# An antibody Fv against a bacterial DUF952 protein

An acidic protein surface poses a problem of balance. Its carboxylates give up water reluctantly unless offered hydrogen bonds or opposite charges, while the nonpolar groups among them need close-fitting cover. The site on this bacterial DUF952 domain-containing protein mixed both kinds of chemistry across loops and a short helix.

Target sequence: MIAQGRILHVTTPEAWRRDAETPFYEAESLASEGFIHNCRPGQLRGVLGRHFAGHRALVLLVVDASRLTSEVREEESHGETFPHVYGPIDRAAVVSVLPIETDSTGRFTLPEGIE

Starting Fv: VH: DVQLQESGPSLVKPSQTLSLTCSVTGDPGKVLYWSWIRKFPGNRLEYMGFVDYDGNAEYNPSLKSRISITRDTSKNQYYLDLNSVTTEDTATYYCANALLRYWGQGTLVTVSA VL: DIVLTQSPATLSVTPGNSVSLSCRASQSVNLKLHWYQQKSHESPRLLIKYASYLLSGIPSRFSGSGSGTDFTLSINSVETEDFGMYFCQQALKLLTTFGGGTKLEIK

In silico complex, binder last:
Amino acid sequence: MIAQGRILHVTTPEAWRRDAETPFYEAESLASEGFIHNCRPGQLRGVLGRHFAGHRALVLLVVDASRLTSEVREEESHGETFPHVYGPIDRAAVVSVLPIETDSTGRFTLPEGIE
Amino acid sequence: DVQLQESGPSLVKPSQTLSLTCSVTGDPGKVLYWSWIRKFPGNRLEYMGFVDYDGNAEYNPSLKSRISITRDTSKNQYYLDLNSVTTEDTATYYCANALLRYWGQGTLVTVSA
Amino acid sequence: DIVLTQSPATLSVTPGNSVSLSCRASQSVNLKLHWYQQKSHESPRLLIKYASYLLSGIPSRFSGSGSGTDFTLSINSVETEDFGMYFCQQALKLLTTFGGGTKLEIK
């Protein structure tokens, strides 16, 4: 079970390691959309299906929203409300980095307690 | 690659509205957050404002009564309207993305009678 | 508004010498301070992000330091291609601001 007040970000290993020496993580969406996409545990399967079809291996960031120095806005998308981070994610706010991979059917196997 | 191009008039008369378009081309994906910046003849940069993911805009307080930033996502275009211009609005105008990493080449707008 | 004050306004230097440019913020911006270079007839180019992190492709003679309210851009052994305008930018707020700029010119 993910602790209350935590949000999830799906990214690639390459994106997570980019500029790893800096105190801030920047997703590509920060430049193009002005925010970094995040979701809550119950929303994760939907996010994977809509935006990450075809990926075999990804990285799940577990983010403690209380440690962020960027504004979090609750915004509607696809009939749900998502936590969008308007600015970089403080690396110190990332409490877990969890690799996820697809099984033989193409479905992601998620770590226990993540949903 | 993302490419940005400002377009609009190079000469505007005082009291008129300056209207500029930023067109985004190349492989931009979904570009939904947009900034306008200007550079005055004395080389000072001024951040003018942005339009965000939801289409909401925020503006530099010094311009708030005269500025409008809008978008047409179907055309991948972003717009700047600056009302009631004076010669003090003569500047090179740039559009840029949220992180100010991709900038247009700029367009000089002269406000003169 | 967060006001950024850059000094000096103009800095004349002989190539080969080293310089430091100052940016002071009216309130803490933590590490969310970026440095840009703008040469004549060009768009601004990001040199340094988050106070001290040099962008790929930027010469190592450039460096940045500071946090909170006081920031410095240093150029070790200025080259002729370095002349132009330098701006700091605070990225703490979505409605960002720039400093007034420092013109680096040949002595």

Structures and outcomes alike were model predictions, and experiments might show different binding effects. Numbering is sequential along each chain. Binder residues are marked VH or VL, and unmarked residues belong to the target. Each variant was built on and compared with the reference, the best design so far, initially the starting Fv.

## VH A98V and VL Y53E

VH A to V at position 98 changed a residue grazing L30, A31 and G34. VL Y to E at position 53 removed a ring that lay against E21, T22 and P23 and hydrogen-bonded to the E21 backbone. The calculation strongly disfavored the pair and found no reliable pose. A carboxylate near D19 and E21 may have been repelled.

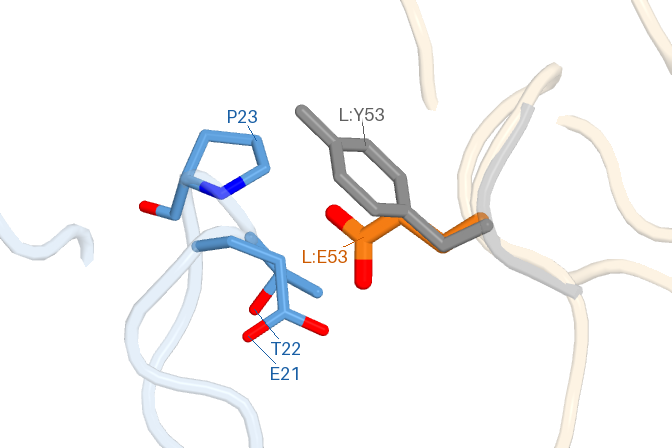
VL Y53E beside target E21, T22 and P23, with the old side chain gray, the new one orange and target residues blue. Dashes in these pictures mark polar contacts in a single prediction; a bond that most other predictions lack is treated as absent in the text.

## VH K30R and VL Y50T

VH K to R at position 30, a residue brushing S32 and E33, accompanied VL Y to T at position 50, whose tyrosine contacted F24, E26 and P88 and hydrogen-bonded to E26. Predicted affinity decreased sharply, with no dependable complex. Threonine was probably too short to do the tyrosine's work.

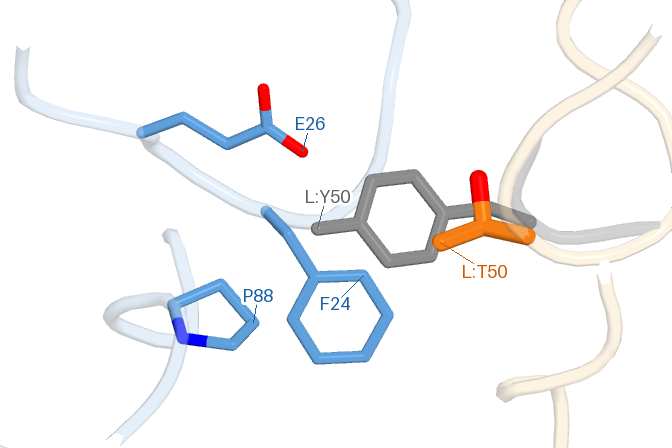
VL Y50T with target F24, E26 and P88.

## VH K30A and VL K32N

VH K to A at position 30 trimmed the same peripheral lysine. VL K to N at position 32 shortened one that lay on F24 and hydrogen-bonded to T69 and S70. The variant was predicted to bind far worse, and its placement was uncertain. Asparagine may have covered F24 poorly, though both mutations also removed positive charge.

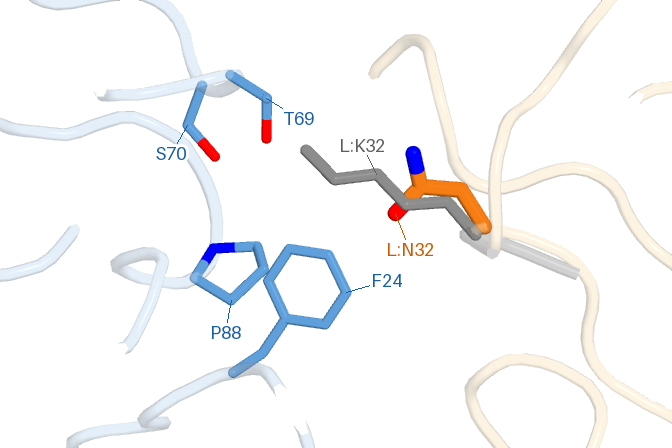
VL K32N with target F24, T69, S70 and P88.

## VL Y53L and L94R

VL Y to L at position 53 removed the ring along E21 to P23, and VL L to R at position 94 replaced a leucine resting on Y86. Much weaker binding was predicted, without a credible pose. Either lost contact could have been responsible.

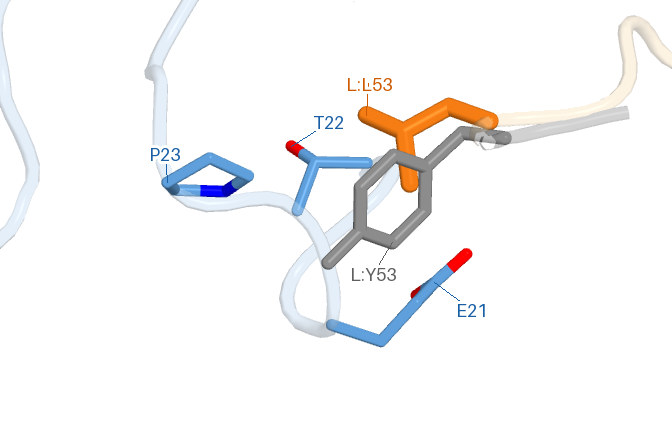
VL Y53L with target E21, T22 and P23.

## VH Y33L and D54S

VH Y to L at position 33 replaced a ring against E33 and G34, while VH D to S at position 54 removed a negative charge near E75. Predicted affinity decreased. The leucine only skimmed E33, the serine made no lasting contact, and VH Y53 left F35, although VL L31 gained F24. Lost packing apparently outweighed any relief of repulsion.

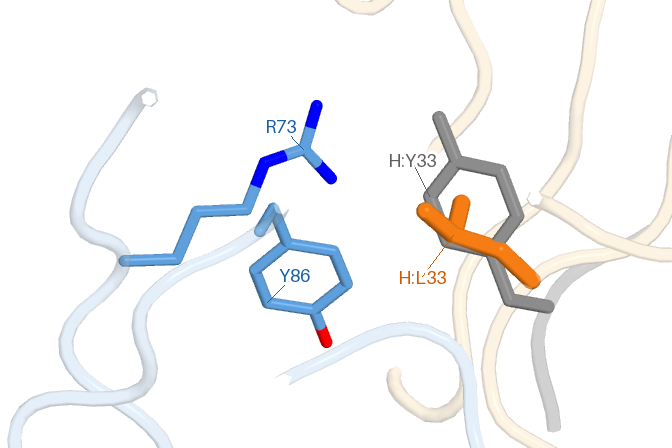
VH Y33L with target R73 and Y86.

## VH V31T and VL Y53D

VH V to T at position 31, at the fringe of S32, was paired with VL Y to D at position 53, on the E21 loop. The variant was heavily disfavored and could not be placed reliably. Trading the ring for an acid in acidic surroundings was again a plausible cause.

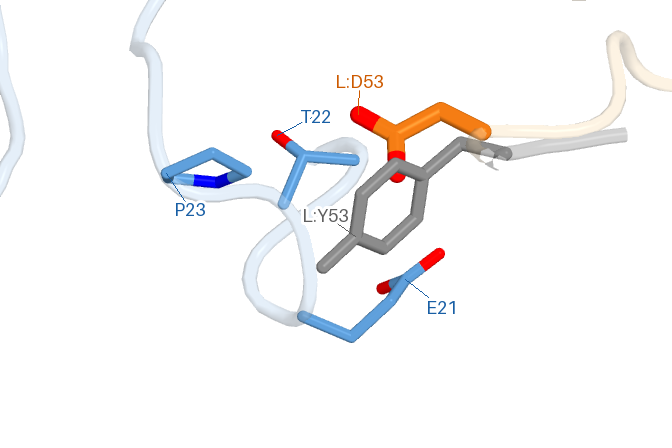
VL Y53D with target E21, T22 and P23.

## VH G29S, L32Q and Y53K with VL K32L

VH changed from G to S at position 29, L to Q at position 32 and Y to K at position 53. The glycine had no steady contact, the leucine grazed S32 and E33, and the tyrosine met F35 and H84. VL K to L at position 32 replaced the lysine touching F24, T69 and S70. This variant was predicted to bind far more tightly and became the reference.

VL L32 now nestled against F24, T69 and P88. VH S29 brushed S32, VH Q32 made a backbone-to-backbone hydrogen bond with S32, VH K53 lay on E33 and F35, and VH K30 gained a salt bridge to E28. VH D54 no longer crowded E75, but the VH D52 bridge to R73 and the VH N97 bond to A31 disappeared. Better nonpolar cover and backbone pairing probably helped, though no mutation was isolated.

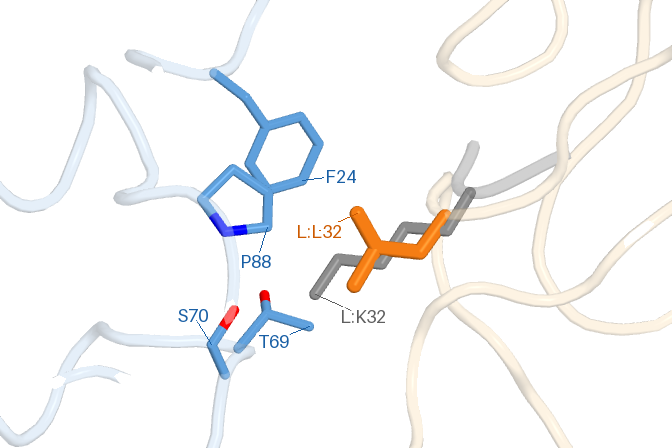
VL K32L with target F24, T69, S70 and P88.

## VH Y33L and VL Y50H

VH Y to L at position 33 altered a residue that touched E33 and G34 and now also paired with the S32 backbone. VL Y to H at position 50 shrank the ring over F24, E26 and P88. The calculation disfavored them. The hydrogen bonds survived, but leucine lost G34 and histidine lost P88, suggesting that reach mattered.

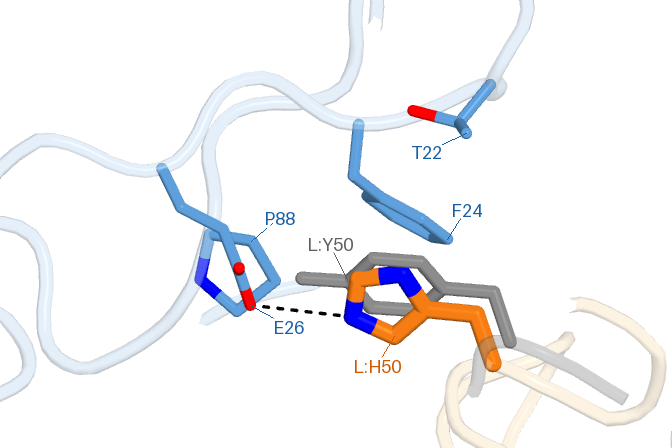
VL Y50H with target T22, F24, E26 and P88.

## VL Y53F and L94F

VL Y to F at position 53, against E21 and T22, came with VL L to F at position 94, against Y86. Binding was predicted to be weaker. Both rings kept those partners, VL F94 added G34, and VH Q32 gained E33, so the contacts did not explain the decrease.

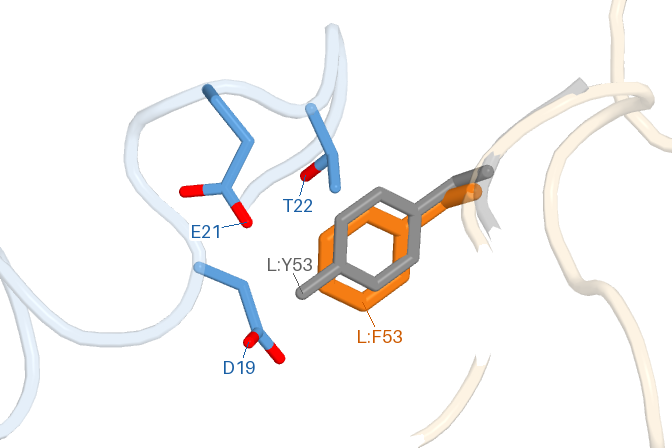
VL Y53F with target D19, E21 and T22.

## VH Y33F and VL N30P

VH Y to F at position 33 removed the hydroxyl from the ring on E33 and G34. VL N to P at position 30 changed a residue lightly touching F24 and T69. Predicted affinity was essentially unchanged, and the reference stayed. Phenylalanine preserved the tyrosine's contacts and proline settled on T69, so the hydroxyl seemed dispensable.

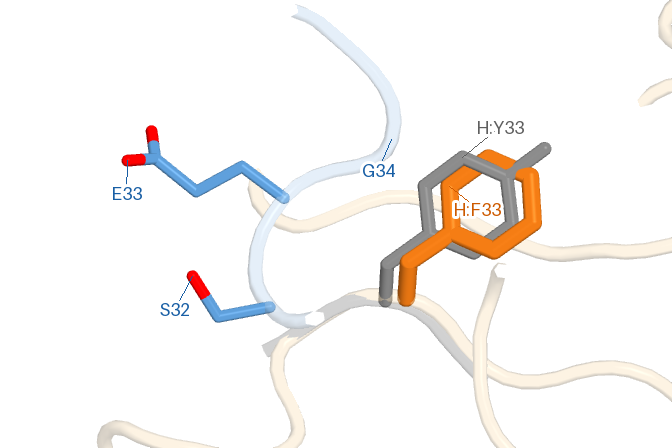
VH Y33F with target S32, E33 and G34.

## VH Y33R and L99V

VH Y to R at position 33, on S32, E33 and G34, was combined with VH L to V at position 99, on L30 and A31. Predicted affinity increased, making this the reference. Both new residues retained those contacts, and VH Q32 gained E33. Meanwhile VH K53 left E33, VH A98 left A31, and VH R101 lost its salt bridge to E26. Arginine may have combined sufficient reach with a suitable charge, although it formed no salt bridge and was not tested alone.

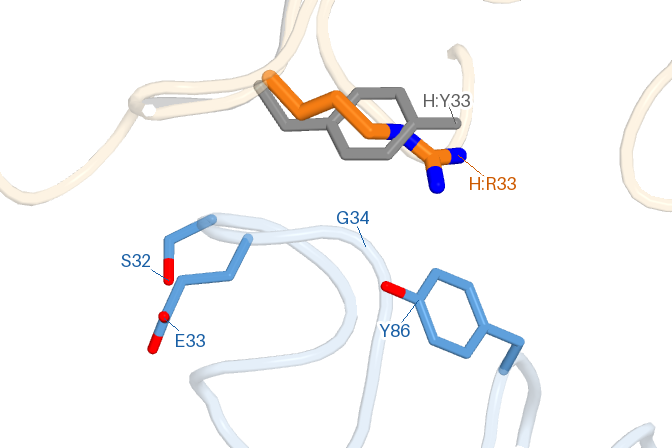
VH Y33R with target S32, E33, G34 and Y86.

## VH S29G with VL L31V, Y53R and L92S

VH S to G at position 29 removed a side chain grazing S32. VL changed from L to V at position 31, Y to R at position 53 and L to S at position 92, residues that respectively covered P23 and F24, covered E21 and T22, and brushed T69. The variant was predicted to bind far more weakly, with no trustworthy pose. Added positive charge apparently could not offset the lost packing.

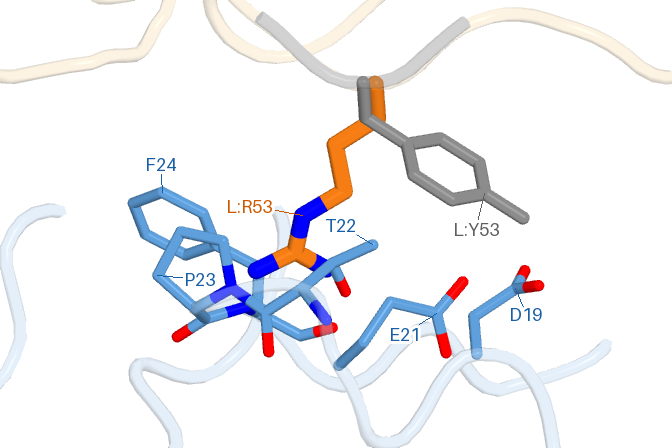
VL Y53R with target D19 and E21 to F24.

## VL L32I, Y50F, Y53W and L94I

In VL, L to I at position 32 and Y to F at position 50 altered the residues sharing F24 and P88. Y to W at position 53 enlarged the ring on E21 and T22, and L to I at position 94 reshaped the contact with Y86. Predicted affinity decreased greatly. Packing partners persisted, and VL I94 added R73, but VL F50 could not hydrogen-bond to E26. An unsatisfied carboxylate or subtler misfits may have been to blame.

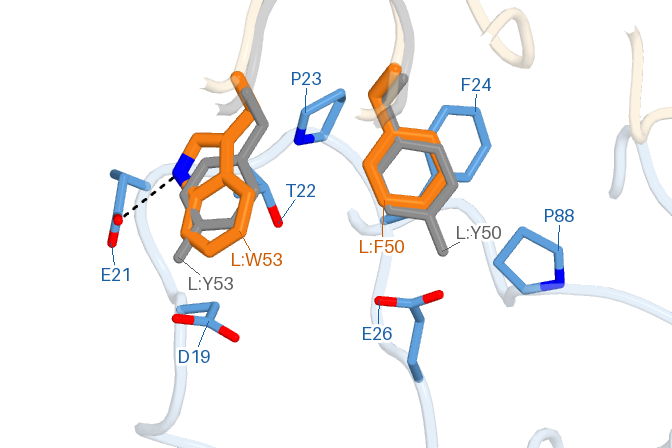
VL Y50F and Y53W with target D19, E21 to F24, E26 and P88.

## VH V31H and N97K with VL Y50Q and Y53K

VH V to H at position 31 and N to K at position 97 changed residues skimming S32 and A31, respectively. VL Y to Q at position 50 and Y to K at position 53 removed both rings along the E21 to E26 stretch. The calculation strongly disfavored this set and gave no reliable pose. Flexible polar chains were probably poor substitutes for the flat rings.

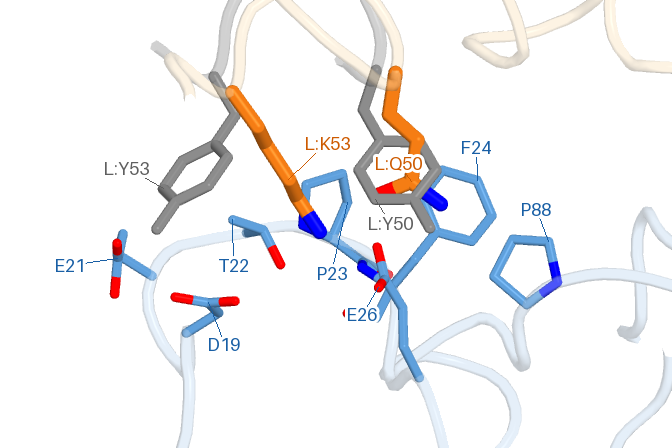
VL Y50Q and Y53K with target D19, E21 to F24, E26 and P88.

## VH W34V and VL N30K

VH W to V at position 34 changed a residue with no lasting target contact. VL N to K at position 30 replaced one that now rested on T69 and hydrogen-bonded to it. The variant was predicted to bind better and became the reference. VH V34 remained out of contact, VL K30 touched T69 without the bond, and VH K53 lay on both E33 and F35. The contacts offered no clear explanation, though a shifted loop or added positive charge might have contributed.

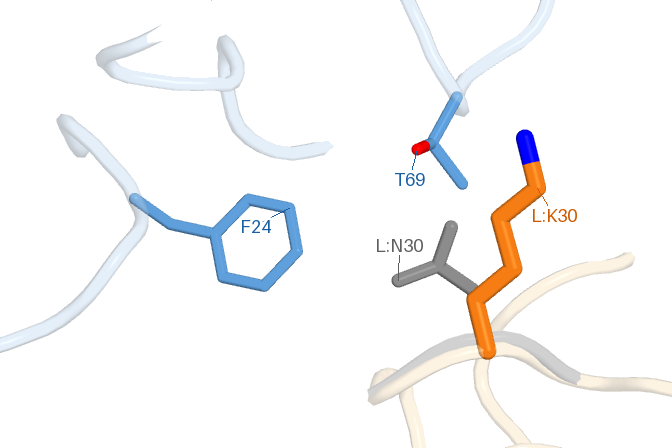
VL N30K with target F24 and T69.

## VH K53N and V99Y

VH K to N at position 53 shortened the side chain on E33 and F35, while VH V to Y at position 99 enlarged the one on L30 and A31. The pair was predicted to bind worse. Asparagine lost contact and tyrosine exchanged A31 for P88, although VH N97 regained its bond to the A31 backbone. The ring may have been too bulky here.

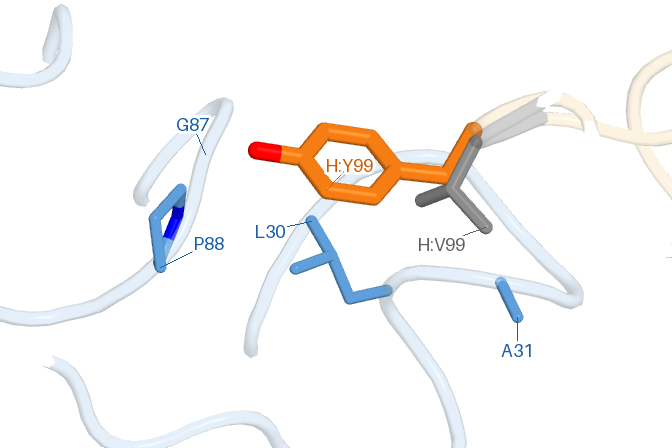
VH V99Y with target L30, A31, G87 and P88.

## VH K53Y and V99L

VH K to Y at position 53, on E33 and F35, and VH V to L at position 99, on L30 and A31, restored the starting residues. Predicted affinity held about level, and the reference was kept. The tyrosine made no steady contact and VL K30 left T69, but leucine kept its partners, and the bonds from VH N97 to A31 and VH R101 to E26 returned. Gains and losses perhaps cancelled.

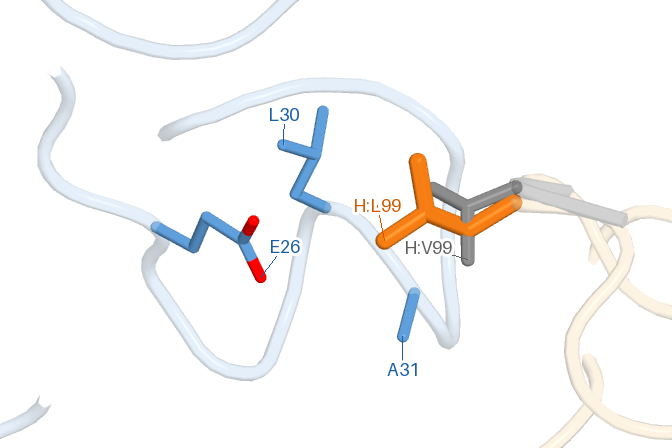
VH V99L with target E26, L30 and A31.

## VH Q32K and K53S

VH Q to K at position 32 changed a residue paired with the S32 backbone, and VH K to S at position 53 truncated the lysine on E33 and F35. The calculation showed no clear preference, leaving the reference in place. Serine lost contact, while the new lysine kept the backbone bond and lay on E33, possibly compensating.

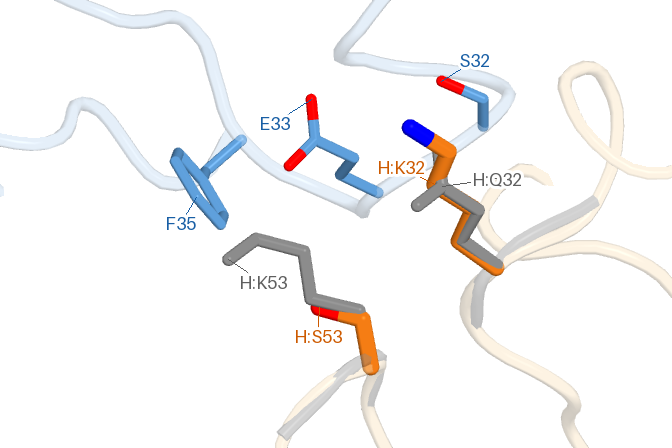
VH Q32K and K53S with target S32, E33 and F35.

## The resulting design

The best design carried VH S29, Q32, R33, V34, K53 and V99 with VL K30 and L32. It had a confidently modelled interface and was predicted to bind far more tightly than the starting Fv.

Final Fv: VH: DVQLQESGPSLVKPSQTLSLTCSVTGDPSKVQRVSWIRKFPGNRLEYMGFVDKDGNAEYNPSLKSRISITRDTSKNQYYLDLNSVTTEDTATYYCANAVLRYWGQGTLVTVSA VL: DIVLTQSPATLSVTPGNSVSLSCRASQSVKLLLHWYQQKSHESPRLLIKYASYLLSGIPSRFSGSGSGTDFTLSINSVETEDFGMYFCQQALKLLTTFGGGTKLEIK

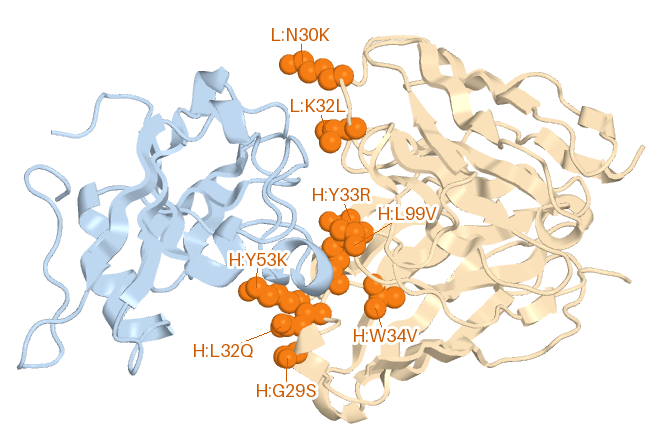
The whole final complex, with the target pale blue, the binder pale orange and side chains that differ from the start as orange spheres.

## What the predictions favored

Around F24, the predictions favored close nonpolar cover from VL L31 and L32, with tyrosines at VL positions 50 and 53 supplying flat rings and hydrogen bonds to E26 and the E21 backbone. Every variant that replaced either tyrosine was disfavored, always alongside other mutations. VL L94 covered Y86.

Along the target's helix, the favored designs paired the backbone of VH positions 32 and 33 with S32. VH position 33 suited arginine or an aromatic ring reaching G34, and VH position 99 suited valine or leucine on L30 and A31. VH position 53 was more tolerant. Salt bridges linked VH K30 to E28, VH E58 to R73, and VL K49 to D19 and E26.

The predictions argued against acids near E21, leucine at VH position 33, probably a large ring at VH position 99, and above all sacrificing the VL tyrosines, even for positive charge.